# A nanobody against a basic face of a MazF family protein

A surface crowded with lysine and arginine poses a chemical problem: its flexible, charged side chains are well solvated, and a binder must repay the water it displaces with well-placed partners. The target here, from a Lactobacillus MazF family toxin-antitoxin system, mixed such residues with exposed hydrophobic ones. All structures and binding effects below were computed, not measured.

Target sequence: MKINDVYTAYVAWNNGGKNRPILILKEDADNVYFYRITTKYKNKSRAMKAIRYPIVDWQKVGLNRKSYVVIDRPYQVKISLAEFNYVGRLTVNDIEGLKNFITNYQNRQKSKSKQ

Starting nanobody: QVQLVESGGGPVEAGGSLRLSCAASGRTSIISAMAWFRQAPGKEREFLSVLFWSDDYTSIADSVKGRFTMSRDPAKITVYLQMNGLKPEDTAVYYCAADNFGGSFEPDDPSDYDDWGQGTQVTVSS

Numbering is sequential along each chain, not by an antibody scheme. Substitutions always belong to the binder, and each step began from the best design so far.

## CDR3 and the basic face

Step 1 combined F105S, D108G and D114N. F105 had rested against target R20 and R36, D108 had paired with target K44, and D114 had met target K18 and W13. Taken together, the substitutions appeared to disfavor predicted binding and were dropped. No reliable pose emerged, perhaps because an aromatic ring and acidic charge vanished at once.

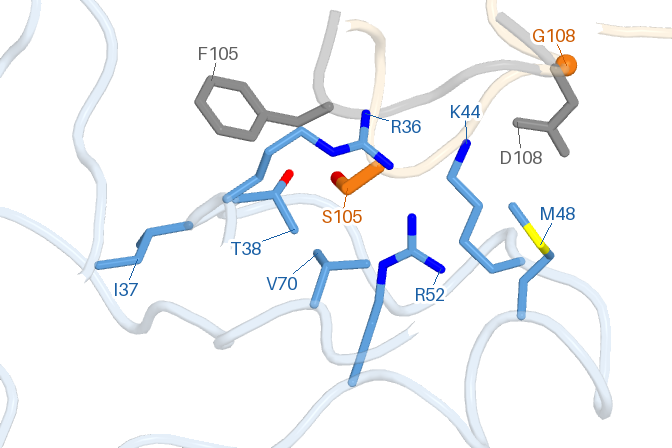
F105S and D108G laid onto the earlier pose near target R36, K44 and R52, with old side chains gray, new ones orange and target residues blue. Dashes in these pictures mark polar contacts in a single prediction; only those that persist from model to model count as bonds in the text.

Step 2 made N100R, G103M and D112E. N100 had touched target W13, G103 had lacked a steady partner, and D112 had engaged target K18 and K40. In the model, this set rendered the binder stickier, and it was kept. The pose shifted: R100 stayed on W13, M103 covered target A9, V11, K18 and R20, and E112 exchanged K40 for R20. Binder F101 also reached target W13 and L81. Added hydrophobic contact plausibly outweighed the polar contacts lost elsewhere.

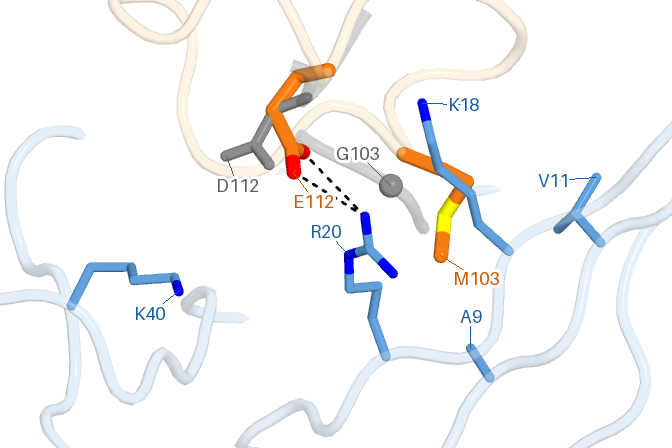
G103M and D112E with target A9, V11, K18, R20 and K40.

Step 3 tried R100Y, F101Y and E106K. R100 and F101 had shared target W13, while E106 had hydrogen-bonded to target T38 and formed salt bridges with K44 and R52. Had these been adopted, the target was predicted to be held far more weakly. The placement became uncertain, and charge reversal at 106 was the natural suspect.

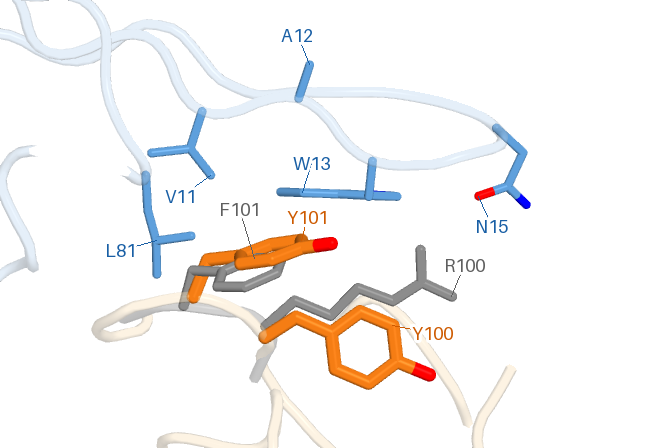
F101Y and R100Y laid onto the earlier pose near target V11, W13 and L81.

Step 4 paired S104E with F105L. S104 had hydrogen-bonded to target K18, and F105 had nestled among target R20, I22, F34 and R36. Carrying both, the binder was expected to attach far less firmly, and no trustworthy pose was found. Leucine may have fitted less well than a flat ring, or glutamate may have crowded the loop.

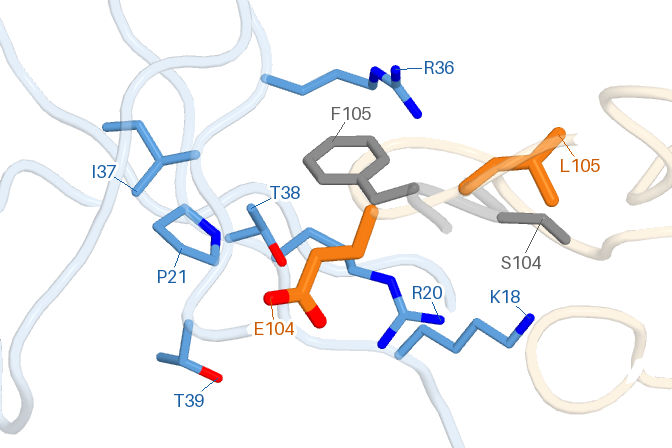
F105L and S104E with target K18, R20, R36 and I37.

Step 5 introduced S104T and E106V, altering the partner of target K18 and that of T38, K44 and R52. As a pair, they appeared to disfavor predicted binding strongly and were discarded. The pose was unresolved, but valine could offer neither the charge nor the side-chain hydrogen bonding of glutamate.

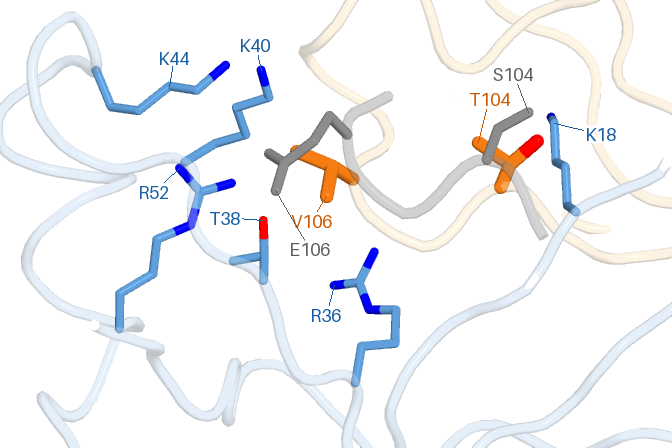
E106V and S104T with target K18, T38, K44 and R52.

## CDR2 and the hydrophobic patch

Step 6 made D55E, F101Y and D108E. D55 had paired with target R73, F101 had covered target V11, W13 and L81, and D108 had met target K44 and M48. As modelled, the binder became less sticky, so none was kept. Y101 and E108 retained their predecessors' partners, whereas E55 touched R73 without a salt bridge, a possible cause of the decline.

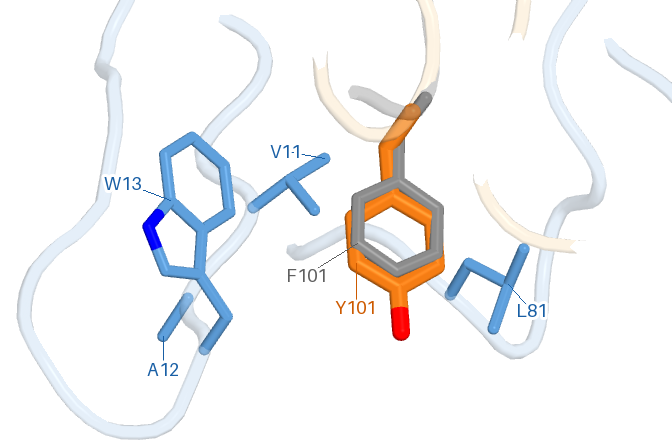
F101Y with target V11, W13 and L81.

Step 7 tried F101Y, on that same patch, with P107L, where proline had grazed target R36. With these adopted, the target was predicted to be held more tightly, giving a new best design so far. Y101 kept the patch, and L107 brushed target R36, D72 and Y75. Binder M103 gained a backbone hydrogen bond to target R20 but left A9, and D114 regained its salt bridge to target K18. Removing proline may have let the loop settle, though neither substitution was isolated.

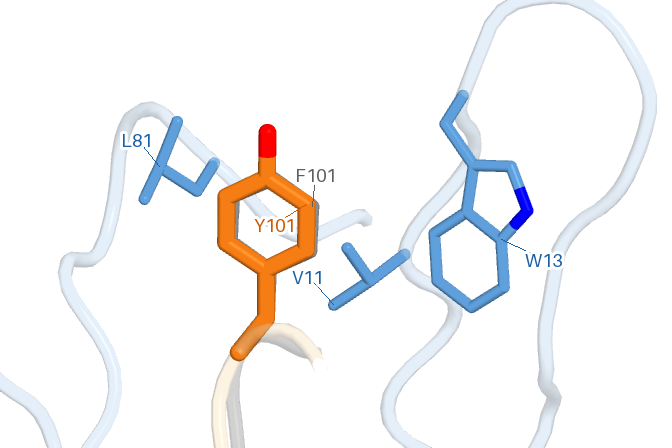
F101Y with target V11, W13 and L81.

Step 8 combined F52W and Y101E. F52 had leaned on target R73 and Y75, and Y101 on the hydrophobic patch. Carrying these, the binder was computed to attach far less firmly, with no dependable pose. A carboxylate probably suited the patch poorly, and tryptophan may have been too bulky.

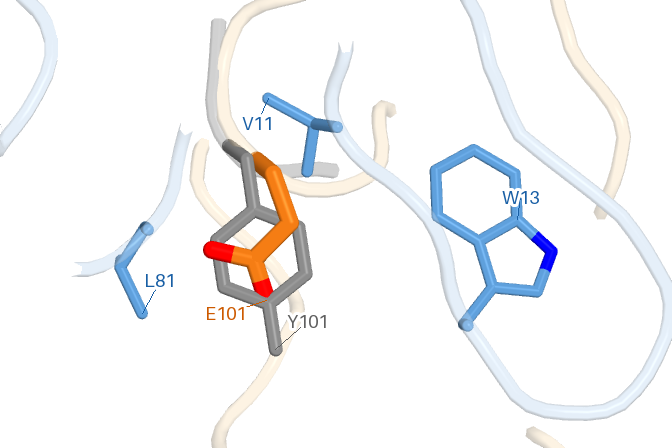
Y101E with target V11, W13 and L81.

## The middle of CDR3

Step 9 made M103P, S104M and E106D. M103 had touched target V11, K18 and R20, S104 had skimmed target K18 and R36, and E106 had held target T38, K44 and R52. Together, they appeared to disfavor predicted binding heavily and left the pose in doubt. Proline has no backbone NH to donate, and aspartate might have fallen short of glutamate's partners.

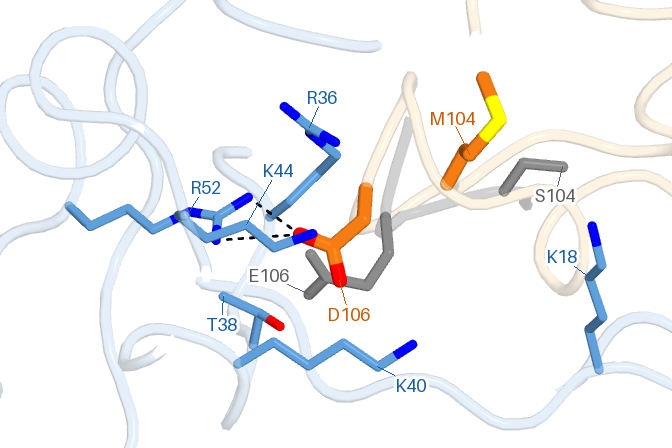
E106D and S104M with target R36, T38, K44 and R52.

Step 10 tried S54P, S104D and L107G. The old residues had made only glancing contact: S54 with target R73, S104 with K18 and R36, and L107 with R36, D72 and Y75. In the model, the set rendered the binder far less sticky, without a convincing pose. Such light contacts did not explain this; altered loop shape might.

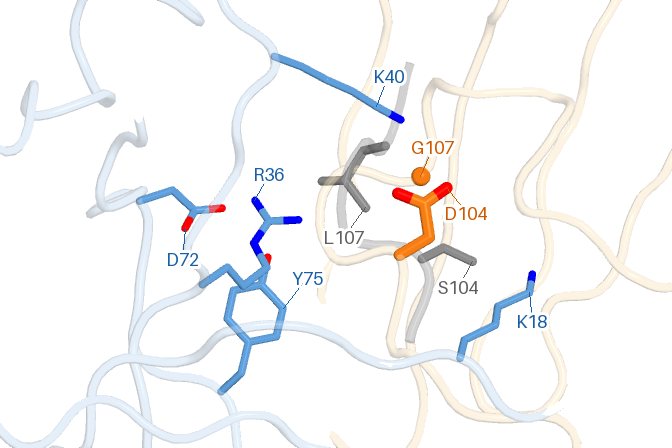
S104D and L107G with target K18, R36, D72 and Y75.

Step 11 introduced D56G, S104A and D109E. Neither aspartate had kept a steady partner, and S104 had lain lightly against target K18 and R36. With these in place, the target was predicted to be held far more tightly, and all were carried forward. E109 formed a salt bridge with target K44, A104 grazed target Y75, and G56 remained out of contact. Binder D114 also settled against target W13. Glutamate's longer reach and alanine's small size may both have helped.

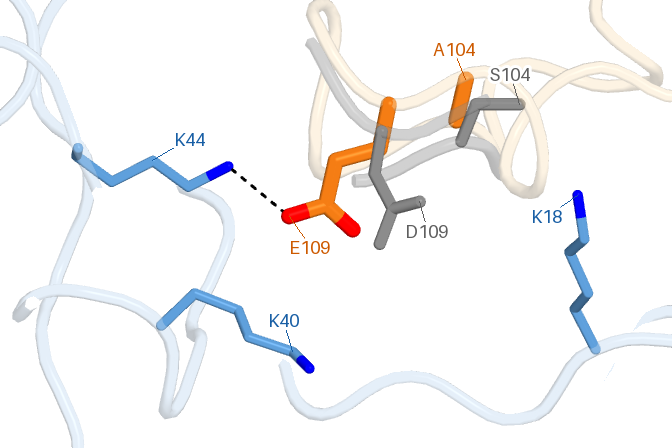
S104A and D109E with target K18, K40 and K44.

## Aromatic contacts and the flanks of CDR3

Step 12 made Y101K, F105Y and S111A. Y101 had covered the hydrophobic patch, F105 had sat among target R20, I22, F34 and R36, and S111 had brushed target K18. Carrying these, the binder was expected to attach far less firmly. K101 only skimmed target V11, and A111 lost contact. Y105 hydrogen-bonded to the backbone of target P21 but left I22 and F34, suggesting a poor trade of hydrophobic contact for polar.

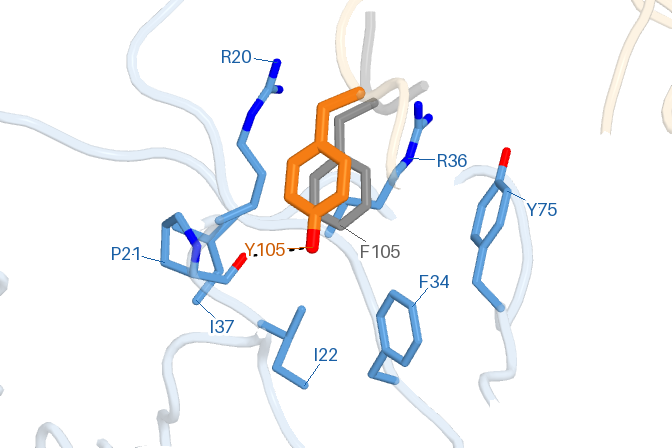
F105Y with target R20, P21, I22, F34 and R36.

Step 13 reverted earlier substitutions through R100N, Y101F and E112D. R100 had touched target W13, Y101 the whole patch, and E112 target K18 and R20. Jointly, the reversions appeared to disfavor predicted binding sharply. F101 and D112 kept the same partners, but N100 no longer held W13, hinting that arginine's long side chain mattered against the indole ring.

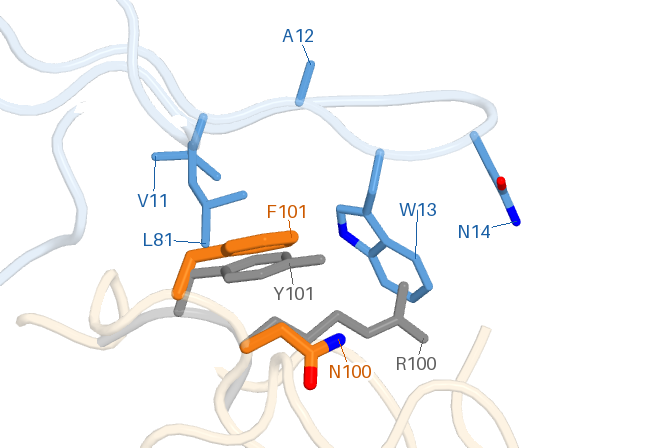
Y101F and R100N with target V11, W13 and L81.

Step 14 combined A104V, E106Y and Y113G. A104 had grazed target Y75, E106 had bridged to target K44 and R52, and Y113 had grazed target K18. As modelled, the binder became far less sticky and could not be placed reliably. Losing the carboxylate was a likely reason, although position 104 had also grown.

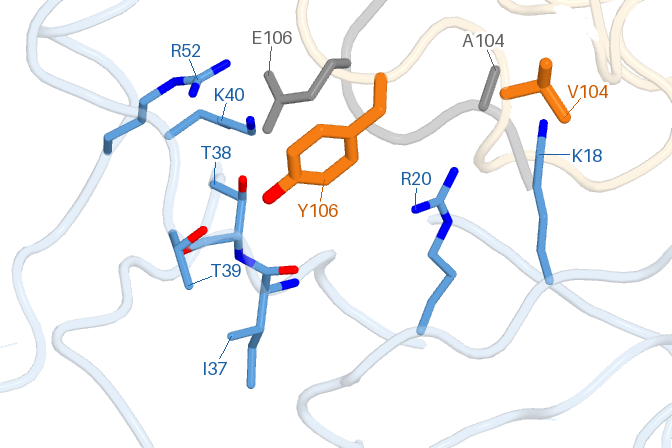
E106Y and A104V laid onto the earlier pose near target T38, K40 and R52.

Step 15 tried L107Y, S111L and E112P. L107 had skimmed target R36, D72 and Y75, S111 had lain near target K18, and E112 had paired with target R20. Had these been adopted, the target was predicted to be held far more weakly. Y107 rested on target R36 and M48, while L111 found no partner. P112 kept the backbone hydrogen bond to K18 but lost the salt bridge, which may have been costly.

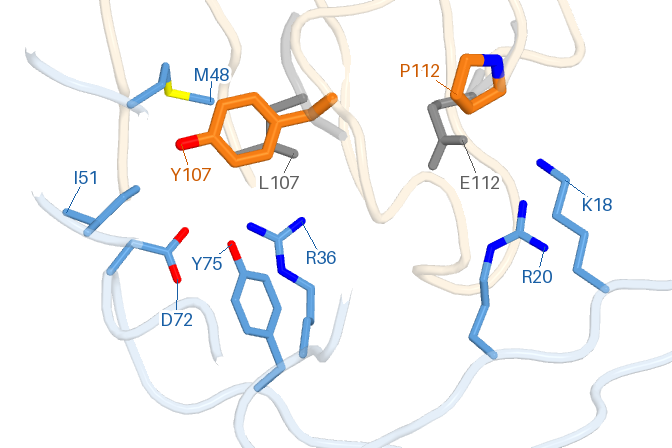
L107Y and E112P with target K18, R20, R36 and M48.

Step 16 paired Y57H with Y101K. Y57 had pressed against target R73, and Y101 against V11, W13 and L81. Carrying both, the binder was computed to attach far less firmly. H57 only grazed R73, and K101 missed L81, so both sites probably suffered from reduced coverage.

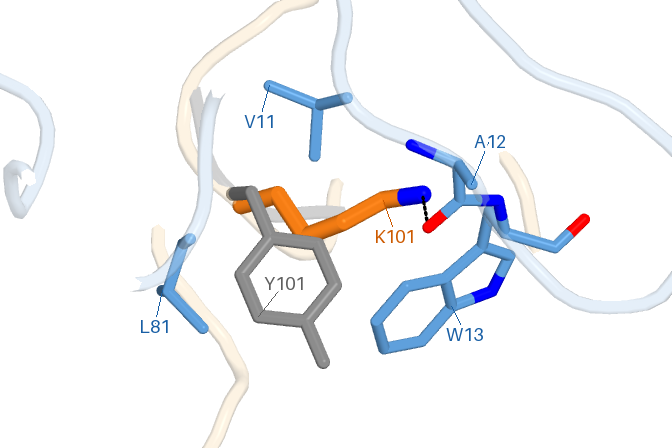
Y101K with target V11, W13 and L81.

## The whole interface

The best design overall came from step 11, with a confidently modelled interface and far better predicted binding than the start. It carried D56G, N100R, F101Y, G103M, S104A, P107L, D109E and D112E.

Final nanobody: QVQLVESGGGPVEAGGSLRLSCAASGRTSIISAMAWFRQAPGKEREFLSVLFWSDGYTSIADSVKGRFTMSRDPAKITVYLQMNGLKPEDTAVYYCAADRYGMAFELDEPSEYDDWGQGTQVTVSS

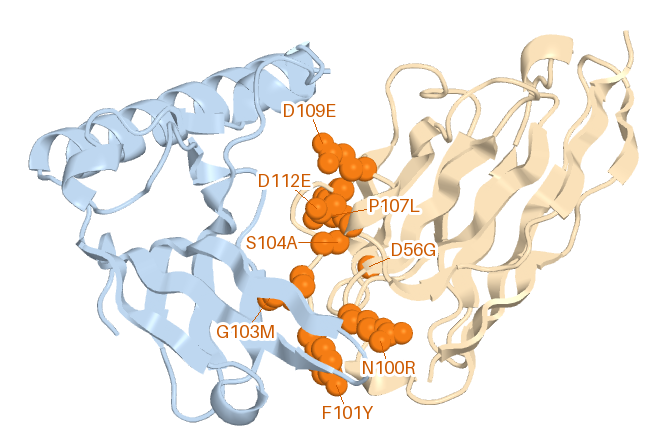
The final complex, with the target pale blue, the binder pale orange and side chains differing from the start as orange spheres.

The predictions favored a CDR3 combining hydrophobic cover with precisely placed acids. Around target V11, W13 and L81, that meant arginine at binder position 100, an aromatic ring at 101 and methionine at 103. Phenylalanine at 105 suited the site formed by target R20, I22, F34 and R36. Binder E106 served target T38, K44 and R52, supported by D108 and E109 at K44, E112 at R20 and D114 at K18. In CDR2, binder F52, D55 and Y57 surrounded target R73.

Since substitutions always came in groups, individual preferences remain inferences. The predictions argued against charge at 101, replacing F105 or E106, and anything larger than serine at 104, even an acid on this basic face.